# Nanobody substitutions against a lumazine-binding protein from Christiangramia

A binder at this site had to cover nonpolar side chains while accommodating the lysines, arginine and carboxylates among them, which are costly to bury without a partner. The site spanned a helix, several strands and adjoining loops of a Christiangramia lumazine-binding protein, possibly a single domain of it. All structures and binding outcomes were computational predictions, not measurements.

Target sequence: MKKIIFAAILLLNMTAFSQTEDSLNTPKKLVEDFFKAFHEQDTVKLKSFAVDGMKLQSVSTDTDGNTKITSEVFSKFIKGIASIPSEVPFKEELHEFKIEENGLLATVTTPYSFYYNGNFSHCGVNSFQLVKFDGEWKIVYLIDTRTKKDCN

Starting nanobody: QVQLVESGGGSVQAGGSLRLSCAASGTISSIVVMGWFRQAPGKEREGVAALDIFLGNTYYADSVKGRFTVSLDNAKNTVYLQMNSLKPEDTALYYCAAKESAYPYVFSPIEYDYWGQGTQVTVSA

Modelled complex:
């Protein structure tokens, strides 16, 4: 496959411009666009990336060292994003993408750092579950970890 | 259901100190953030301080930074607001609030699921 990729670079330069629409319909691109909409506080676009009733969960450690999971309905998450005043900056910085795609299912794992009002808040890892509906990727589940330990 | 009970309000002269307490009870395992809000007569309710229970992050309004400190006693499920160097403009009804959502603006009242009845703080010149 690498030989075909290197040998096809010349041909794919001619056909790659005609194939850019397909490269824009990827699990990675969906997650990138999700966070762009998140940072822009574009609630209409945020809703468009997910199925109705998408579940969000966050994992953290309580003061006794026990694992805790909290759950949130996507509509409440959307309301929370919409409520941020425009003068309060926030940023989720993604460090890399690990992607596993198997037909109609994809998993996207993204380590991240989160900044709120100019200050470091926490880091963790996002785990997205995506399903393809009629050729279009949608988020069906999101879980993250949240910690202040070993953040780089 | 979560119940929040504030205490520790009162009257002090400018430059004085007060410590507010907020005891949480009920199904508190779902609570992620506890916050303090205040409302002066004729003004809108505003955020004062907040604490993320799991991450330990603290948040302060600019008007109170360096004077107020929020802290948590996990054993008593109680959040404190230590208020030092009080000014007449700190006069307000102070509310404790709690939310189940980790995201992302801690001073938006609409995000808070549970509210106390409030405790009055009066600072005389």

Nanobody numbering is sequential along the chain shown. Each variant was compared with the parent sequence, meaning the best design up to that point. Residues belong to the nanobody unless assigned to the target.

## Asn57 to Tyr and Tyr105 to Trp

Predicted affinity fell sharply with Asn57 to Tyr in CDR2 and Tyr105 to Trp in CDR3. Asn57 had hydrogen-bonded to target Ser121 and Lys148, while Tyr105 had rested against target Ile84, Pro85 and Tyr116. Either larger side chain may have been hard to accommodate, but no reliable binding geometry emerged.

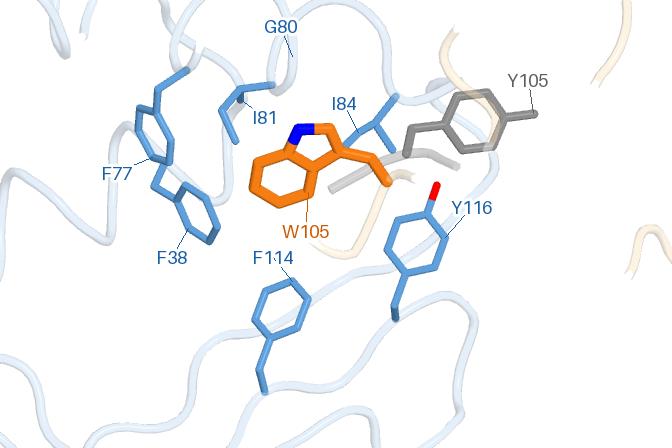
Tyr105 to Trp near target Phe77, Ile84 and Tyr116, with the old side chain gray, the new one orange and target residues blue. Here and below, any dashes link polar atoms that lie close in one sampled model; the discussion ignores those that don't recur across predictions.

## Asn57 to Asp

Asn57 to Asp alone greatly reduced predicted binding. The carboxylate formed a salt bridge with target Lys148, but the hydrogen bonds to target Ser121 disappeared. Aspartate lacks asparagine's donor group, and the charge pair apparently did not compensate.

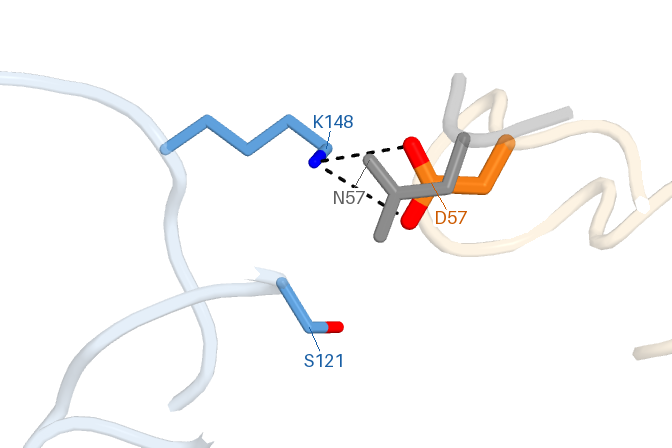
Asn57 to Asp with target Ser121 and Lys148.

## Tyr105 to Phe and Asp113 to Leu

With Tyr105 to Phe and Asp113 to Leu, both in CDR3, predicted affinity was lower. Phe105 kept contact with target Ile84 but not Pro85 or Tyr116. Leu113 only grazed target Lys76, with which the aspartate had formed a salt bridge. Either loss could have contributed.

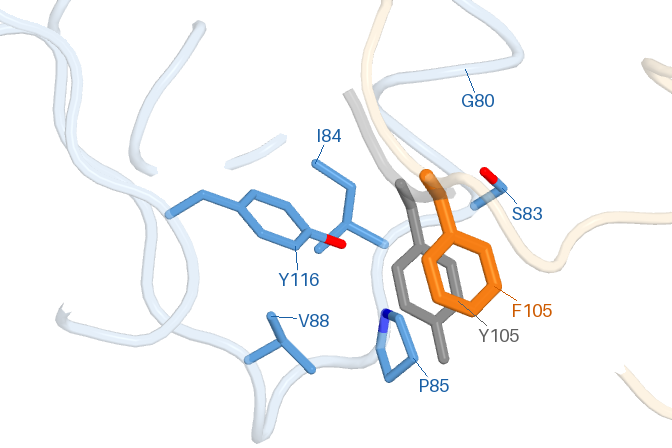
Tyr105 to Phe near target Ile84, Pro85 and Tyr116.

## Ile53 to Val and Glu111 to Met

Ile53 to Val in CDR2 and Glu111 to Met in CDR3 together improved predicted binding. Neither residue at position 53 touched the target consistently. Glu111 had hydrogen-bonded to the backbone of target Gly80, whereas Met111 lay along the target helix against Lys76, Lys79 and Gly80. A flexible nonpolar chain may suit the hydrocarbon stems of those lysines, although its effect was not isolated. This variant became the parent sequence.

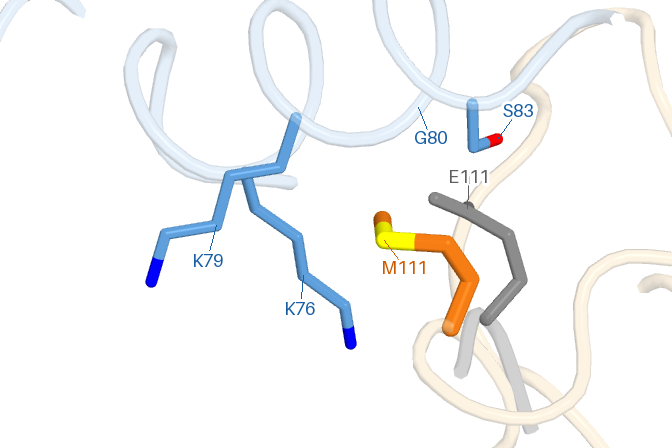
Glu111 to Met beside target Lys76, Lys79 and Gly80.

## Leu55 to Thr and Tyr59 to Arg

Predicted affinity was much lower after Leu55 to Thr and Tyr59 to Arg in CDR2. Leu55 had nestled against target His122, Arg146, Thr147 and Lys148, and Tyr59 against target Tyr116. Both replacements were more polar and may have packed poorly, but the modelled complex was too uncertain to tell.

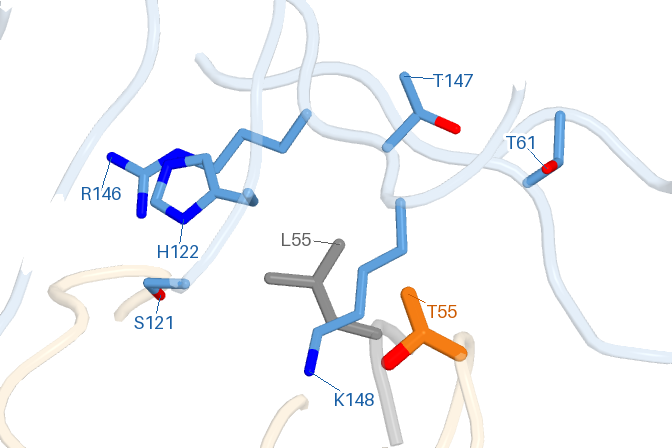
Leu55 to Thr near target His122, Arg146, Thr147 and Lys148.

## Asn57 to Glu and Tyr59 to Ser

Combining Asn57 to Glu with Tyr59 to Ser caused a large fall in predicted affinity. Glu57 paired with target Lys148 and kept a hydrogen bond to target Ser121, but lost the bond to that serine's backbone. The small Ser59 no longer reached target Tyr116.

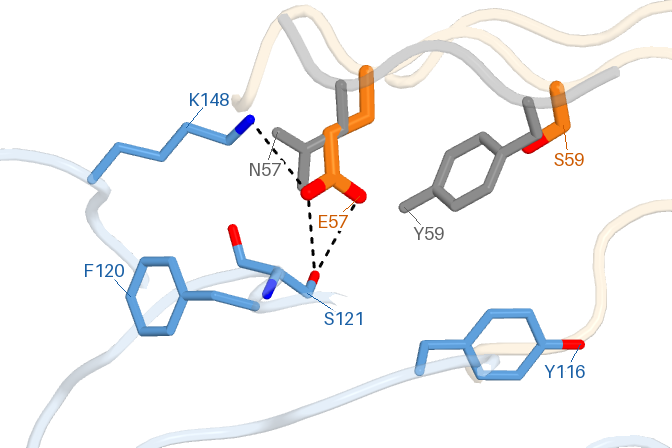
Asn57 to Glu and Tyr59 to Ser with target Tyr116, Ser121 and Lys148.

## Asn57 to Asp on the Val53/Met111 parent

On this parent sequence, Asn57 to Asp reduced predicted binding. A salt bridge with target Lys148 again replaced the hydrogen bonds to target Ser121 and Lys148, supporting a preference for the neutral amide.

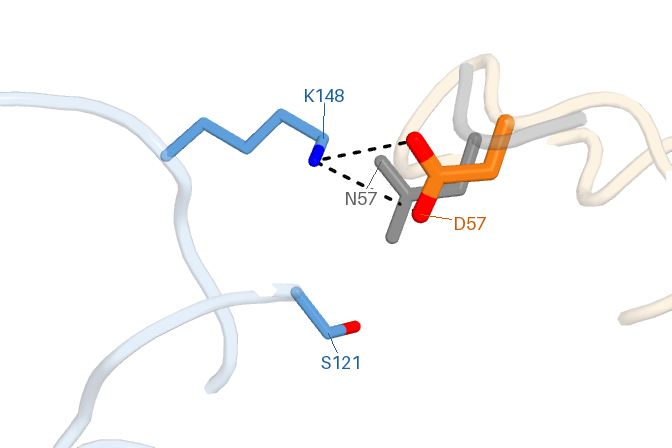
Asn57 to Asp beside target Ser121 and Lys148.

## Ser101 to Glu and Tyr105 to Phe

Predicted affinity fell when Ser101 to Glu accompanied Tyr105 to Phe in CDR3. Glu101 exchanged the serine's hydrogen bond to target Glu72 for a salt bridge with target Lys76, while lying against Glu72, where like charges may have repelled. Phe105 shifted from target Pro85 toward Gly80 and Ile81, so the cause remained ambiguous.

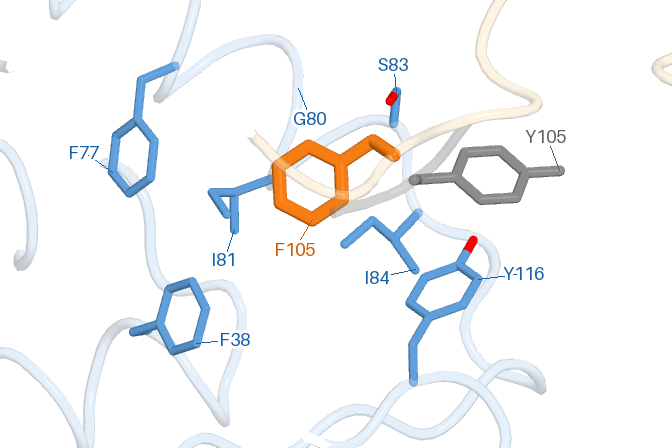
Tyr105 to Phe among target Gly80, Ile81, Ile84 and Tyr116.

## Phe54 to Tyr and Leu55 to Asn

The CDR2 pair Phe54 to Tyr and Leu55 to Asn lowered predicted affinity markedly. Phe54 had covered target Ser60, Asp62, Lys68 and Thr70, while Leu55 had occupied the patch around target His122. Both substitutions added polarity to packing residues, but no dependable complex was obtained to separate their effects.

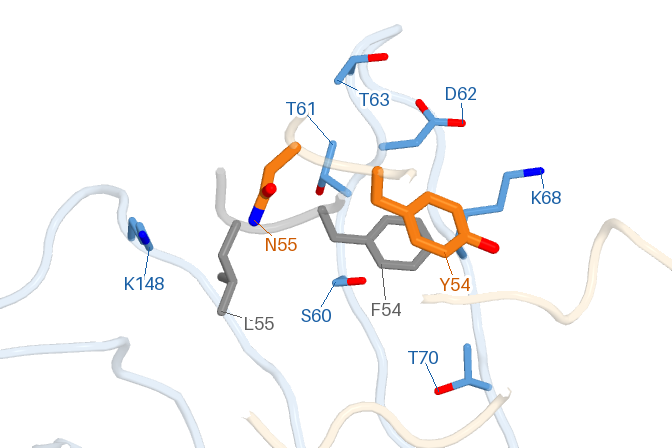
Phe54 to Tyr and Leu55 to Asn near target Ser60, Asp62, Lys68, Thr70 and Lys148.

## Tyr59 to Trp and Asp113 to Gly

Predicted binding was reduced by Tyr59 to Trp in CDR2 with Asp113 to Gly in CDR3. Trp59 preserved the contact with target Tyr116, but glycine removed the salt bridge to target Lys76. That loss offered a plausible explanation, though the larger ring might also have mattered.

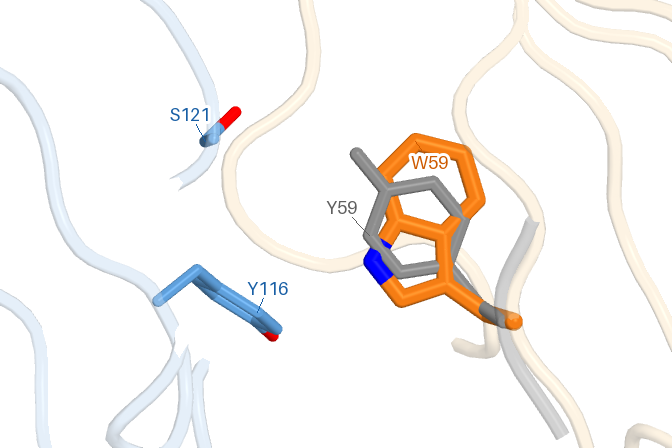
Tyr59 to Trp with target Tyr116 and Ser121.

## Leu55 to Tyr and Tyr105 to Thr

Leu55 to Tyr with Tyr105 to Thr gave far lower predicted affinity. The pair placed a bulky ring where leucine had fitted against target His122 and Arg146, and removed the ring beside target Ile84 and Pro85. The variant's position on the target could not be modelled reliably.

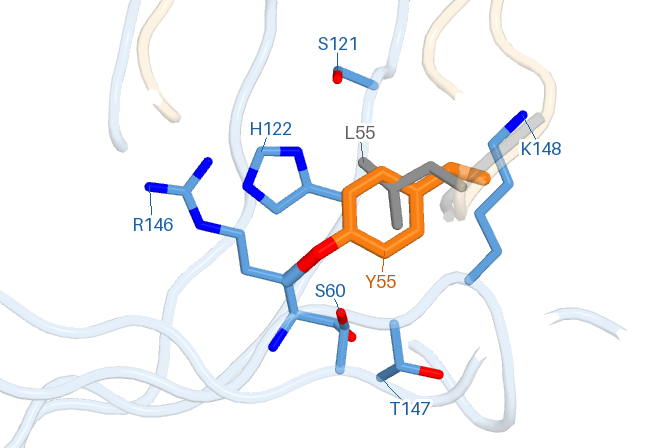
Leu55 to Tyr near target His122, Arg146, Thr147 and Lys148.

## Pro104 to Gly

Predicted affinity rose with Pro104 to Gly in CDR3. Proline had contacted target Phe114 and Tyr116, whereas glycine only brushed target Gly80, Ser83 and Ile84. Nearby, Tyr103 gained a hydrogen bond to target Arg146 and contact with target Glu72, and Ser101 reached target Lys76 as Met111 left it. Removing proline's backbone constraint probably let the loop settle differently. The substitution was carried forward.

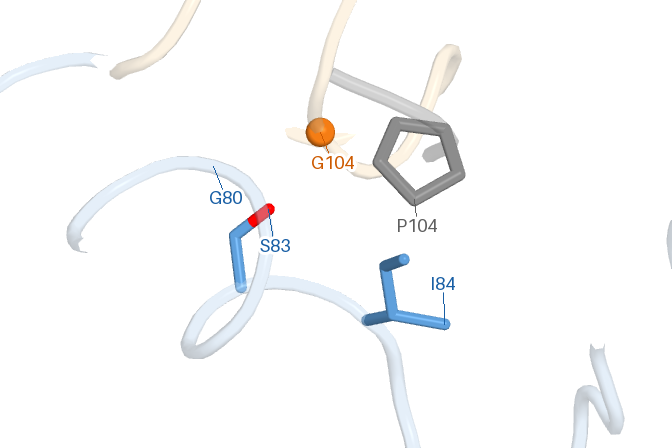
Pro104 to Gly with target Gly80, Ser83 and Ile84, the old binder being superimposed on the new pose.

## Phe54 to Tyr

Phe54 to Tyr left predicted binding essentially unchanged and was not retained. The ring stayed against target Ser60 and Lys68, exchanging target Thr70 for Asp62. This polar strand surface seemed to tolerate a hydroxyl, which pointed to Asn55 in the earlier pair, although the parent sequence differed.

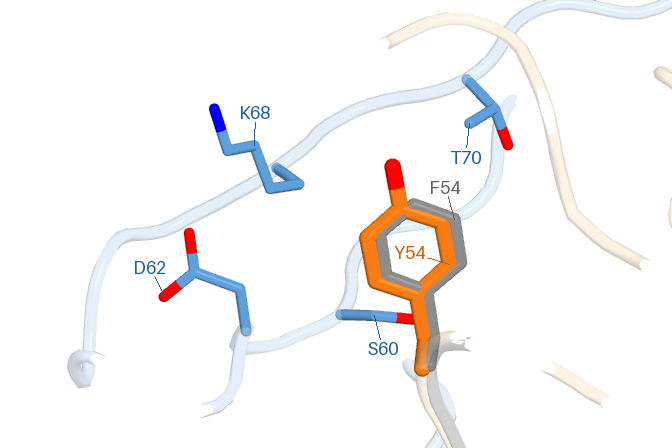
Phe54 to Tyr with target Ser60, Asp62, Lys68 and Thr70.

## Tyr105 to Phe

By itself, Tyr105 to Phe made little difference to predicted affinity and was not adopted. Both residues contacted target Ser83, Ile84 and Pro85 and made a backbone hydrogen bond to Ser83. The hydroxyl therefore appeared dispensable in the Gly104 loop.

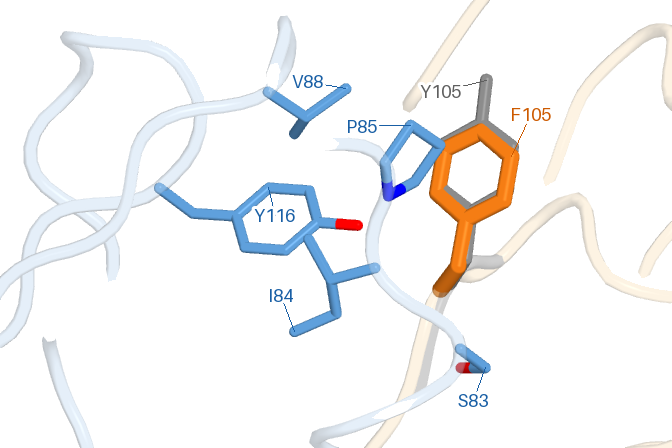
Tyr105 to Phe against target Ser83, Ile84 and Pro85.

## Val32 to Gln

Predicted affinity held about level with Val32 to Gln in CDR1. Glutamine kept valine's contact with target Thr70 and added a hydrogen bond, but Phe54 lost touch with that threonine. The changes may have offset each other, and Val32 was kept.

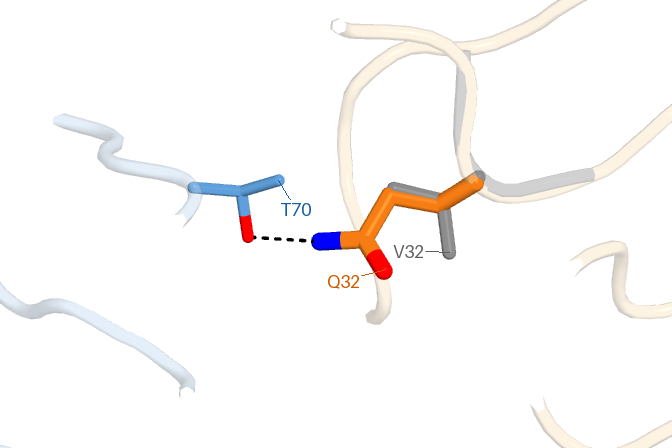
Val32 to Gln beside target Thr70.

## Tyr103 to Val and Tyr105 to Met

The CDR3 substitutions Tyr103 to Val and Tyr105 to Met reduced predicted binding substantially. Val103 still touched target Phe77 but could not hydrogen-bond to target Arg146. Met105 moved from target Ser83 and Ile84 toward Val88 and Tyr116, losing the backbone hydrogen bond. Nonpolar contact alone apparently could not replace the pair of rings.

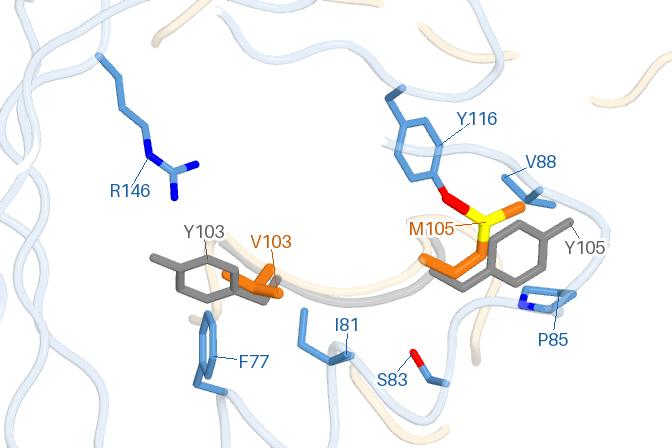
Tyr103 to Val and Tyr105 to Met with target Phe77, Ser83, Pro85, Val88 and Arg146.

## Tyr59 to Phe and Ser101 to Leu

Tyr59 to Phe in CDR2 and Ser101 to Leu in CDR3 lowered predicted affinity. Phe59 still met target Tyr116. Leu101 lay against target Glu72 and Lys76, but both the serine's hydrogen bond and the Ala102 backbone bond to Glu72 were lost. Covering that carboxylate without a donor may have been costly.

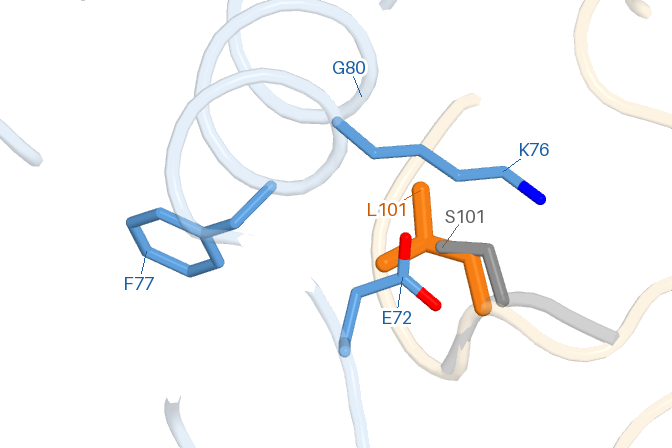
Ser101 to Leu near target Glu72 and Lys76.

## Ser30 to Asn and Gly56 to Leu

With Ser30 to Asn in CDR1 and Gly56 to Leu in CDR2, predicted affinity was higher. Neither original residue had steadily engaged the target. Asn30 contacted target Thr70 and hydrogen-bonded to the backbone of target Ser71, while Leu56 reached target Thr63. Leu55 also gained a backbone hydrogen bond to target Lys148. The interface thus widened, with individual contributions unresolved, and both substitutions were kept.

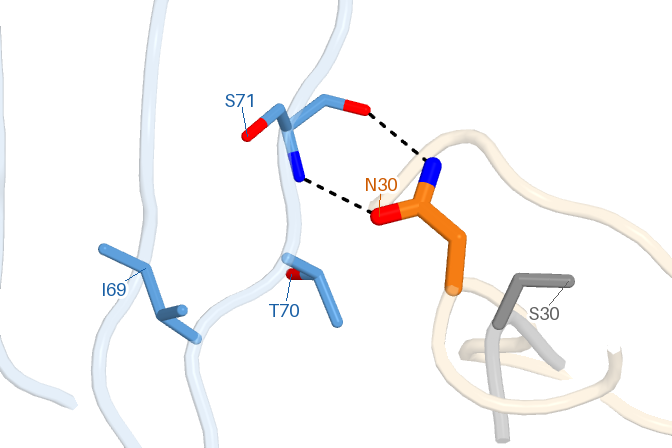
Ser30 to Asn with target Ile69, Thr70 and Ser71.

## Final design and site preferences

The best design combined Ser30 to Asn, Ile53 to Val, Gly56 to Leu, Pro104 to Gly and Glu111 to Met. Its interface was confidently modelled, and its predicted affinity was far higher than that of the starting nanobody.

Final nanobody: QVQLVESGGGSVQAGGSLRLSCAASGTISNIVVMGWFRQAPGKEREGVAALDVFLLNTYYADSVKGRFTVSLDNAKNTVYLQMNSLKPEDTALYYCAAKESAYGYVFSPIMYDYWGQGTQVTVSA

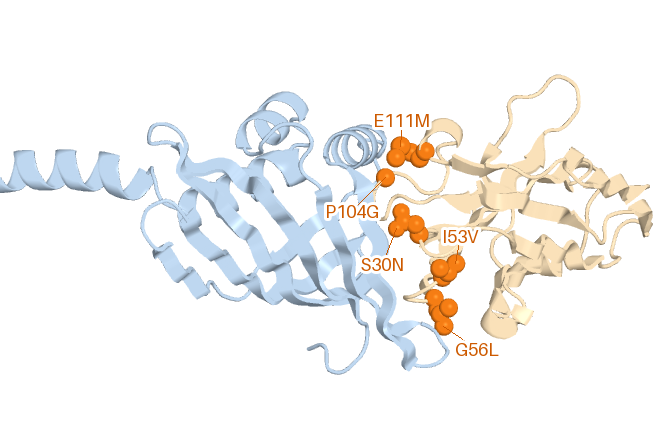
The final complex, with the target pale blue, the nanobody pale orange and side chains differing from the start as orange spheres.

Around the target's strands, the predictions favored a neutral amide at nanobody position 57, bonding to target Ser121 and Lys148, and either Phe or Tyr at 54. Evidence from paired substitutions supported Leu55 against target His122, Tyr59 against target Tyr116, and Asn30 with Leu56 at the periphery.

In CDR3, they favored a flexible Gly104 and an aromatic ring at 105 against target Ile84 and Pro85. Paired substitutions also supported a small donor at 101 for target Glu72, Tyr103 spanning target Phe77 and Arg146, nonpolar Met111 along the helix, and acidic Asp113 for target Lys76.

The predictions argued against acidic residues at 57 and, less directly, against replacing Leu55 with polar or bulky residues, enlarging Ser101 or removing the rings at 59, 103 and 105. New salt bridges that displaced existing hydrogen bonds did not improve predicted binding in any variant.